Student: The target is a DUF2541 family protein from Sphingomonas, possibly just one domain of it, and the binder is an antibody Fv.

Target: MRTPALLMILVPLLASAPAEAQRRVLWDRVGSTEIREGWTRATIWAPGRQRYREVRLCVTRRALRVNSFTINFPLQPQGRWAHEQVVPLNRTISPGQCSRETWIRGGARDIRQVEIRFARFQGGTRPVVRLEAR

Starting Fv: VH: QVQLVESGGGLVKPGGSLRLSCAASGFTFSNYSMTWIRQAPGQGLEWVSYIYKDGDDSYYADSVKGRFTISRDNAKNSLFLQMNSLRVEDTAVYYCARLGILDRMDVWGQGTTVTVSS VL: DIQMTQSPSSLSASVGDRVTITCRASQSVGYGLNWYQQKPGKAPKLLIYAADSLQSGVPSRFSGSGSGTDFTLTISSLQPEDFATYYCQQALEPQDMTFGQGTRLEIK

Predicted starting complex, target first:
């Protein structure tokens, strides 16, 4: 058996995974909000200093019928991409579940705010909505 | 030129009614949620009411809930505030303002004065 | 309601001074905090949005900082036209927005 060189090549490649790639696999918890009786909208603010490629909404405590959410980016004097991206959903997110991943238009971008539009919450146990991004 | 112009203020007795209007021009009015903010003489700013851009949702400060009604007519680029059962403490300059991206009130009218006194 | 408390209530300063006005929220608003300037007899004018972002057309001597509950508006070199009252406003809940009580800035 005269193939010991193959072992040396594979070990360095596995150990050198870039920190940025590992960070982008994990979901950051950007923020959360509790939905109050009578509301049809809520907002989650972000620092606007962390670039993300995709987002999702996660719900706990009670299901929420989400009509859409809008990703608001930092305002740019001369940006090519719109300052907002509207994402239709029209789905109920069950407690403990998240929406399907949404790609940010234009690549990795800072997120400043997300506005969430949902069916009027009539009362009872309040849903909690969490914004996750990577 | 982006502009908001309020009208309909005046002198009214307690218990009376008044209807304020806000005319918008220079932008696509139906793309913006709208607000009413008031300022009593010598006092700070107080939020009064909010209406969503398509007119389907509205919210009120507790001090005016049940007495004031916000509405809009997007075909006429107009915002309204119907004020009923007016009280002396409703005396103020009333501003309309649009709510832009990132919840900025970036355009305000110059205000219309409502005076409620006997 | 989210209560907004400004400090000081008023101050006097000279042209060229650095002026600092603070705003405290009763609960975290994240970055949802706007600053307005109001001159006598005029409508308010937006200066700073999202805690730290300068509105288009506002002079660069104005800046904002902070997040959560504690926020600061700074005028780096006071000008005669900066005589006004300044308001903070929480933008976390635009359907229940609240303002600070105002800070009146007088030029000596």

Where does the antibody sit?

Tutor: On an arginine-rich face of strands and loops, including R41, T43, W45, L75, R112 and R117. Numbering is sequential along each chain; antibody residues carry VH or VL, and unlabelled ones are the target's. All structures and binding effects here are computed predictions, not measurements.

Student: VH D103 in CDR-H3 salt-bridges R41 and hydrogen-bonds to Q113, while VL E93 in CDR-L3 touches W39. What happens to predicted binding with D to Y at VH position 103 and E to Q at VL position 93?

Tutor: It improves, making this the current lead. VH Y103 hydrogen-bonds to T43 and E115. VL Q93 keeps W39, touches A42, and hydrogen-bonds to T33 and the T43 backbone. Neutral side chains may fit this stretch better than acids, though neither mutation can take sole credit.

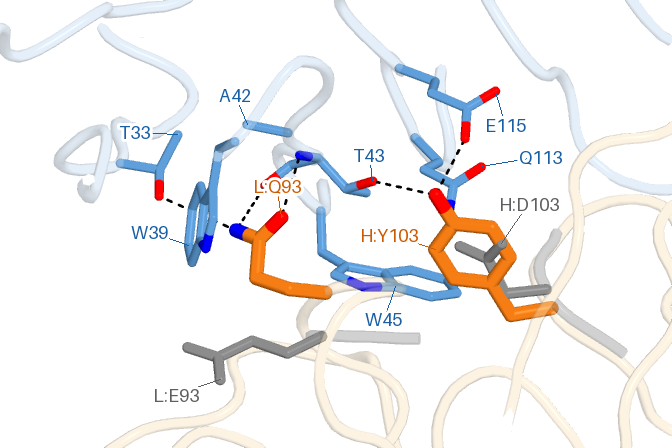
VH D to Y at 103 and VL E to Q at 93 near T33, T43 and E115, with old side chains gray, new ones orange and target residues blue. Here and below, any dashes link polar atoms that lie close in one sampled model; the text goes by what most predictions agree on, which may be fewer bonds.

Student: VL A50 touches W45 and bonds to R112 through its backbone; VL Q93 spans T33 to T43. With A to W at VL position 50 and Q to S at VL position 93, is the modelled binding tighter or looser?

Tutor: Much looser in the model. The antibody shifts, VL W50 meets T43 and W45 without the R112 bond, and VL S93 loses T33 and T43. Crowding, lost reach or both could be responsible.

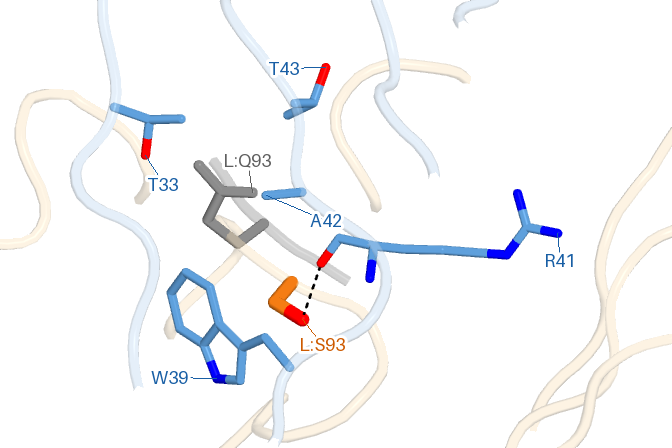
VL Q to S at 93, with T33, W39, R41 and T43.

Student: VL A91 makes a backbone hydrogen bond to W45. Is A to V at VL position 91 expected to enhance or reduce affinity?

Tutor: It is expected to enhance it, and this mutant becomes the current lead. Valine keeps the bond and adds nonpolar contact with W45, which VH Y103 now touches too. It probably fills space beside the indole ring.

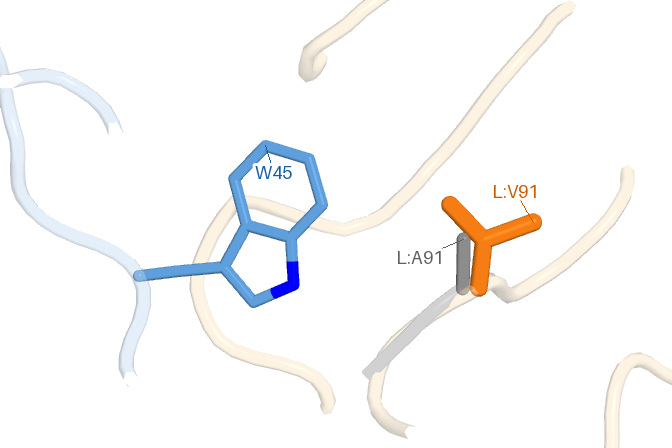
VL A to V at 91, beside W45.

Student: VH D54 grazes R117, and VH I101 rests against N72 and L75. What is predicted for D to E at VH position 54 with I to S at VH position 101?

Tutor: Roughly unchanged binding, so the lead stays. VH E54 salt-bridges R41 and R117, while VH S101 keeps L75 and hydrogen-bonds to H83. VH D57 loses its R41 bridge, so the acids may simply be trading partners.

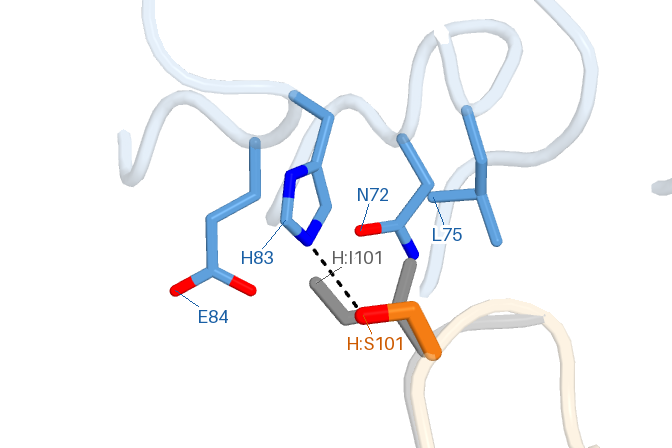
VH I to S at 101, with N72, L75 and H83.

Student: VL V91 lies against W45 and bonds to it. Does V to G at VL position 91 give a tighter or looser predicted binder?

Tutor: A far looser one, by prediction. Glycine hardly reaches W45, and VH CDR-H3 loses contacts with N72, W45 and L75. The side chain seems to support neighbouring contacts as well as its own.

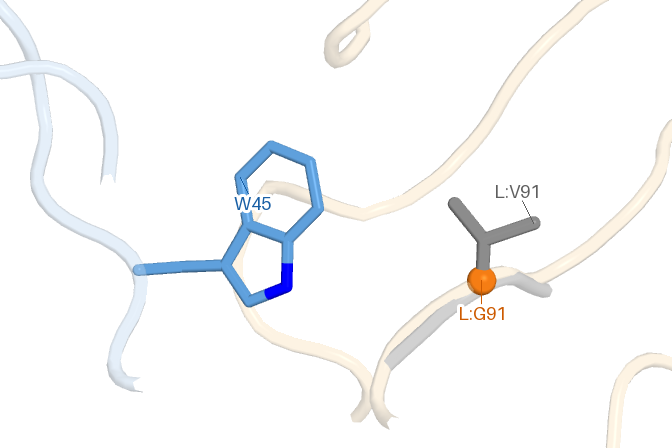
VL V to G at 91, beside W45.

Student: From that same valine against W45, is V to I at VL position 91 expected to enhance or reduce affinity?

Tutor: Neither is expected. Isoleucine keeps the backbone bond, though its side-chain contact with W45 fades. A branched residue seems sufficient, with no reward for the extra carbon.

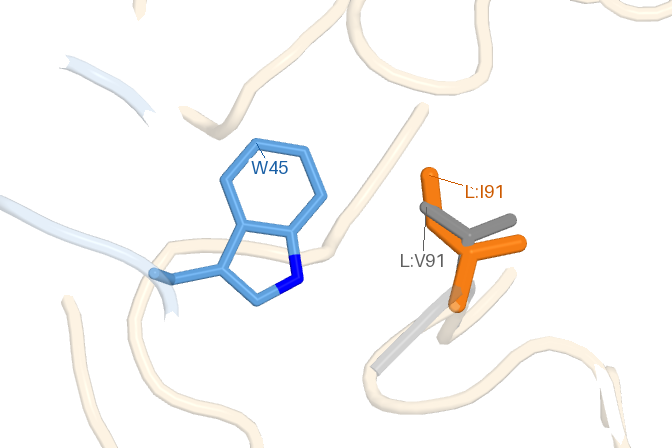
VL V to I at 91, beside W45.

Student: VH I101 touches N72 and L75, and the VL A50 backbone bonds to R112. How does predicted binding respond to I to M at VH position 101 and A to I at VL position 50?

Tutor: It weakens. VH M101 touches L75 and H83. VL I50 meets W45 and R112, but its backbone bond disappears, as does the salt bridge from VL D52 to R112. Bulk at VL 50 may disturb this corner, though the methionine could contribute.

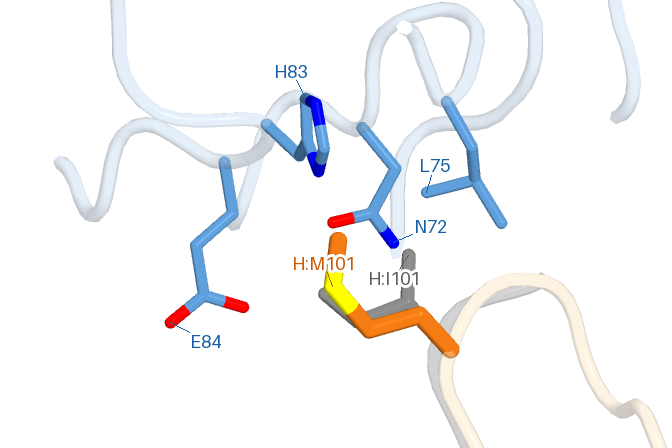
VH I to M at 101, with N72, L75 and H83.

Student: VH Y59 leans on R41. Is Y to D at VH position 59 modelled as tighter or looser than the current lead?

Tutor: Neither; predicted affinity about matches. The aspartate finds no lasting partner, suggesting that the ring adds little and that an acid gains nothing merely by being near arginines.

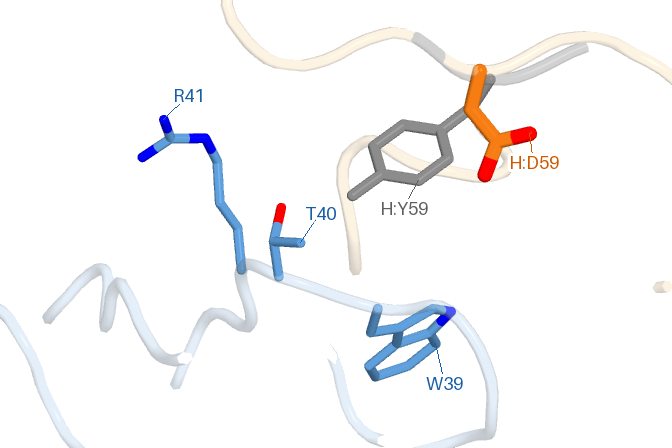
VH Y to D at 59, with W39, T40 and R41.

Student: VL G32 just brushes W45, and the framework residue VL Y49 touches L75. What is expected of G to M at VL position 32 with Y to F at VL position 49?

Tutor: A large reduction in predicted affinity. VL M32 presses against W45, VL F49 leaves L75, and hydrogen bonds to R49 and R112 vanish. Methionine may crowd the site, but the missing hydroxyl could matter too.

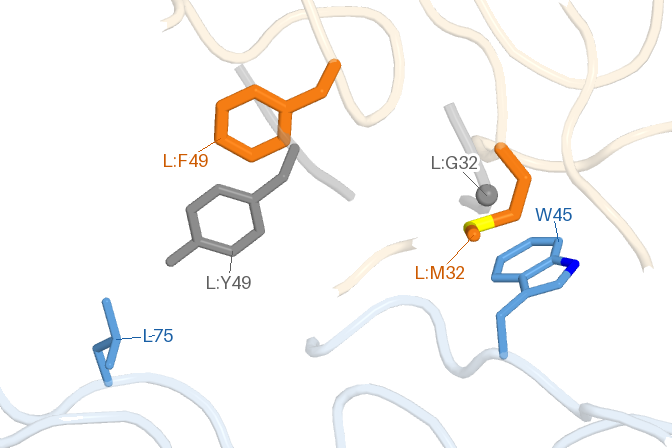
VL G to M at 32 and Y to F at 49, with W45 and L75.

Student: VL Y31 covers W45, A46 and P47 and hydrogen-bonds to R49. What happens in the model with Y to F at VL position 31?

Tutor: Very little; predicted binding holds. Phenylalanine loses the R49 bond but keeps the other contacts, so the hydroxyl looks dispensable.

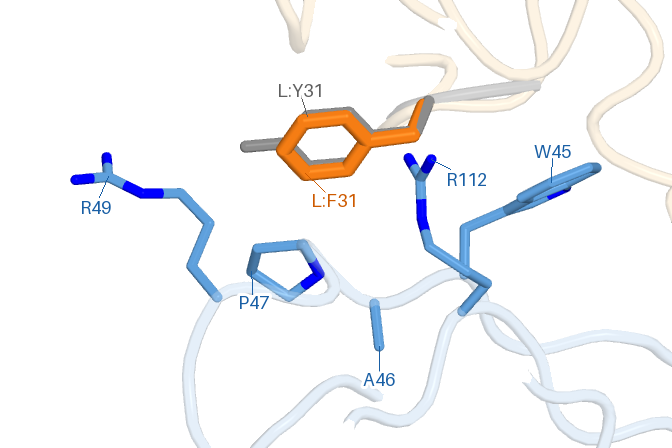
VL Y to F at 31, with W45, A46, P47 and R49.

Student: VL D52 salt-bridges R112. Is D to N at VL position 52 predicted to bind more tightly or loosely?

Tutor: Predicted affinity is about equal, although asparagine scarcely contacts R112. Perhaps the bridge gains little over having both charges solvated by water.

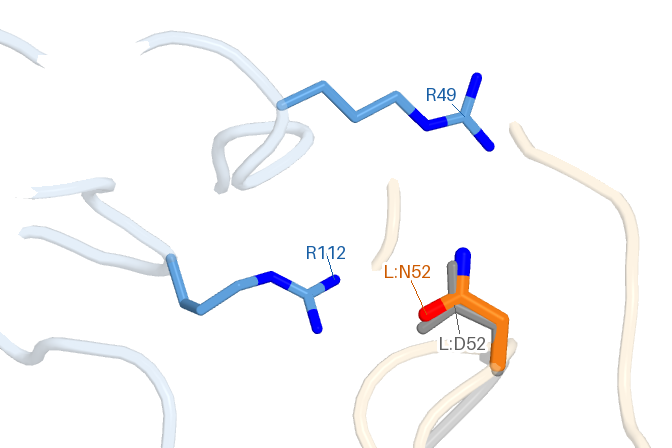
VL D to N at 52, with R49 and R112.

Student: Back to VL G32, which only brushes W45. Is G to R at VL position 32 expected to enhance or reduce affinity?

Tutor: It is expected to reduce it sharply. Arginine lies against W45, while VH I101 and VH L102 both lose L75. As with methionine, a long side chain probably lacks room, and positive charge may compound the problem.

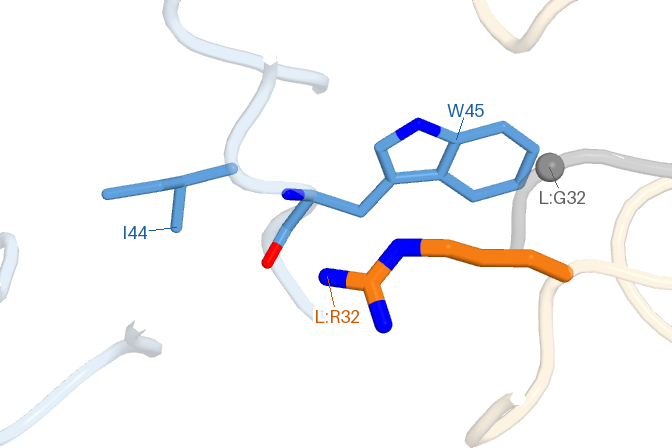
VL G to R at 32, with I44 and W45.

Student: VH D57 hydrogen-bonds to T40 and salt-bridges R41, which VH Y59 also touches. What does predicted binding do with D to E at VH position 57 and Y to A at VH position 59?

Tutor: It stays roughly level. Glutamate preserves both interactions and adds a bond to the T40 backbone, while alanine loses contact. Either acid seems to serve, and the tyrosine again looks optional.

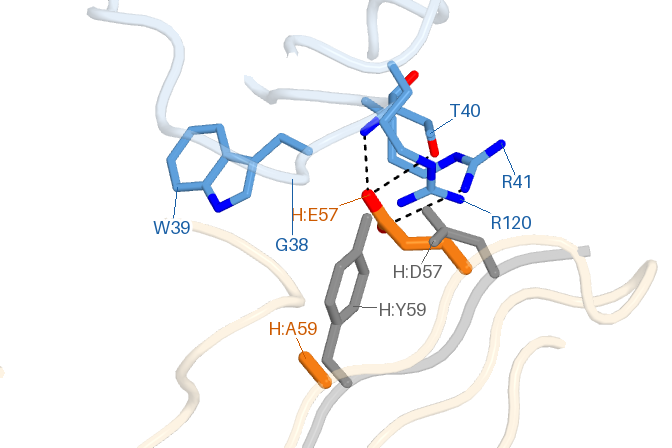
VH D to E at 57 and Y to A at 59, with T40, R41 and R120.

Student: VH L102 sits among W45, L75, R112 and Q113, and VL V91 meets W45. Is L to F at VH position 102 with V to I at VL position 91 tighter or looser in the model?

Tutor: Neither, as predicted. Both keep their partners, and VH F102 adds N72, but VH R104 loses L75. Since the isoleucine alone is neutral, VH 102 apparently tolerates a ring without profiting from it.

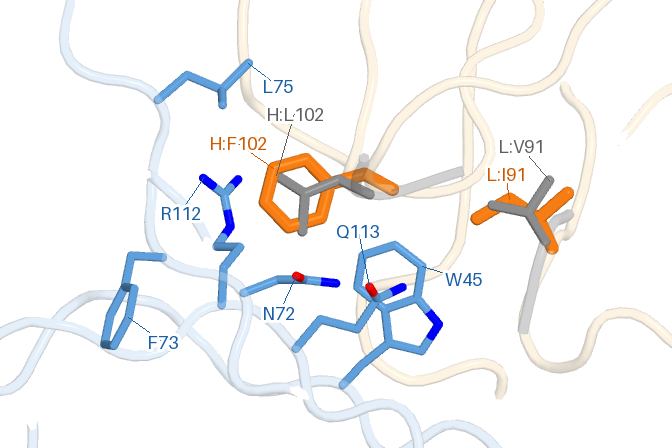
VH L to F at 102 and VL V to I at 91, with W45, N72, L75 and R112.

Student: VH Y103 hydrogen-bonds to T43 and E115 and touches W45. Is Y to I at VH position 103 expected to enhance or reduce affinity?

Tutor: It is expected to do neither. Isoleucine keeps only W45, so the tyrosine's hydrogen bonds look unnecessary. An uncharged, hydrophobic side chain may be what counts.

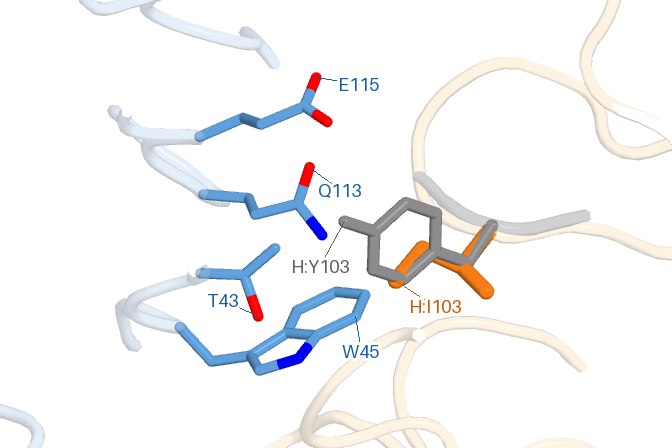
VH Y to I at 103, with T43, W45 and E115.

Student: VL Y49 touches L75, and VL Q93 reaches T33, W39, A42 and T43. What is the prediction for Y to L at VL position 49 and Q to D at VL position 93?

Tutor: Weaker predicted binding. VL L49 keeps L75, but VL D93 holds only T43, and VL S53 loses a hydrogen bond to R112. A shorter, charged residue may suit VL 93 poorly, though the leucine could share the blame.

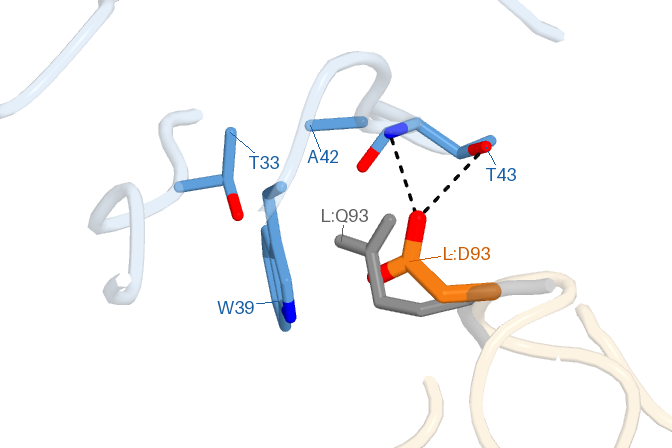
VL Q to D at 93, with T33, W39, A42 and T43.

Student: VH Y52 lies against R41 and R117, and VL Y49 against L75. Is Y to R at both VH position 52 and VL position 49 modelled as tighter or looser?

Tutor: Looser, the model suggests. VL R49 still touches L75, but VH R52 puts positive charge beside R41, and VH Y103 loses contact with W45 and E115. Repulsion is plausible, though neither mutation is isolated.

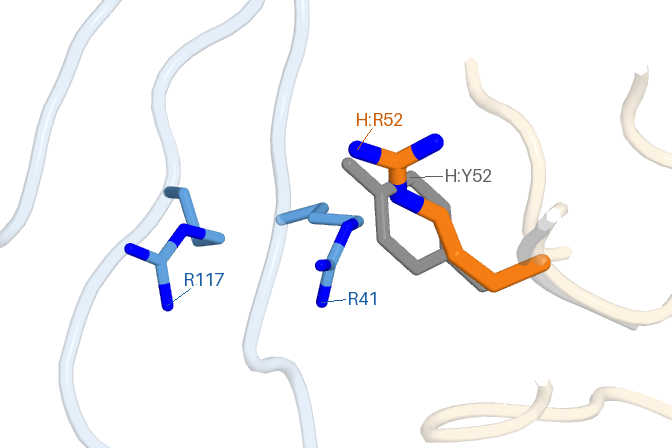
VH Y to R at 52, with R41 and R117.

Student: Which design comes out best, and what does this target want?

Tutor: The current lead, predicted to bind far better than the start. It carries D to Y at VH position 103, E to Q at VL position 93 and A to V at VL position 91.

Final Fv: VH: QVQLVESGGGLVKPGGSLRLSCAASGFTFSNYSMTWIRQAPGQGLEWVSYIYKDGDDSYYADSVKGRFTISRDNAKNSLFLQMNSLRVEDTAVYYCARLGILYRMDVWGQGTTVTVSS VL: DIQMTQSPSSLSASVGDRVTITCRASQSVGYGLNWYQQKPGKAPKLLIYAADSLQSGVPSRFSGSGSGTDFTLTISSLQPEDFATYYCQQVLQPQDMTFGQGTRLEIK

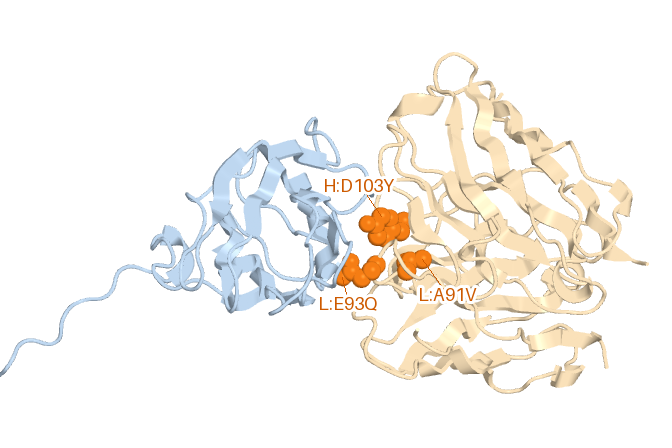
The final complex, with the target pale blue, the antibody pale orange and side chains that differ from the start as orange spheres.

Tutor: The predictions favor a close hydrophobic fit around W45: valine or isoleucine at VL 91, an aromatic ring at VL 31, leucine or phenylalanine at VH 102, and tyrosine or isoleucine at VH 103. Either acid at VH 57 can pair with R41, while VH 59 and the charge at VL 52 matter little.

They argue most clearly for keeping glycine at VL 32 and avoiding it at VL 91. Less certainly, because those mutations come in pairs, they favor glutamine at VL 93, alanine at VL 50 and tyrosine at VL 49, and disfavor positive charge facing R41 and R117.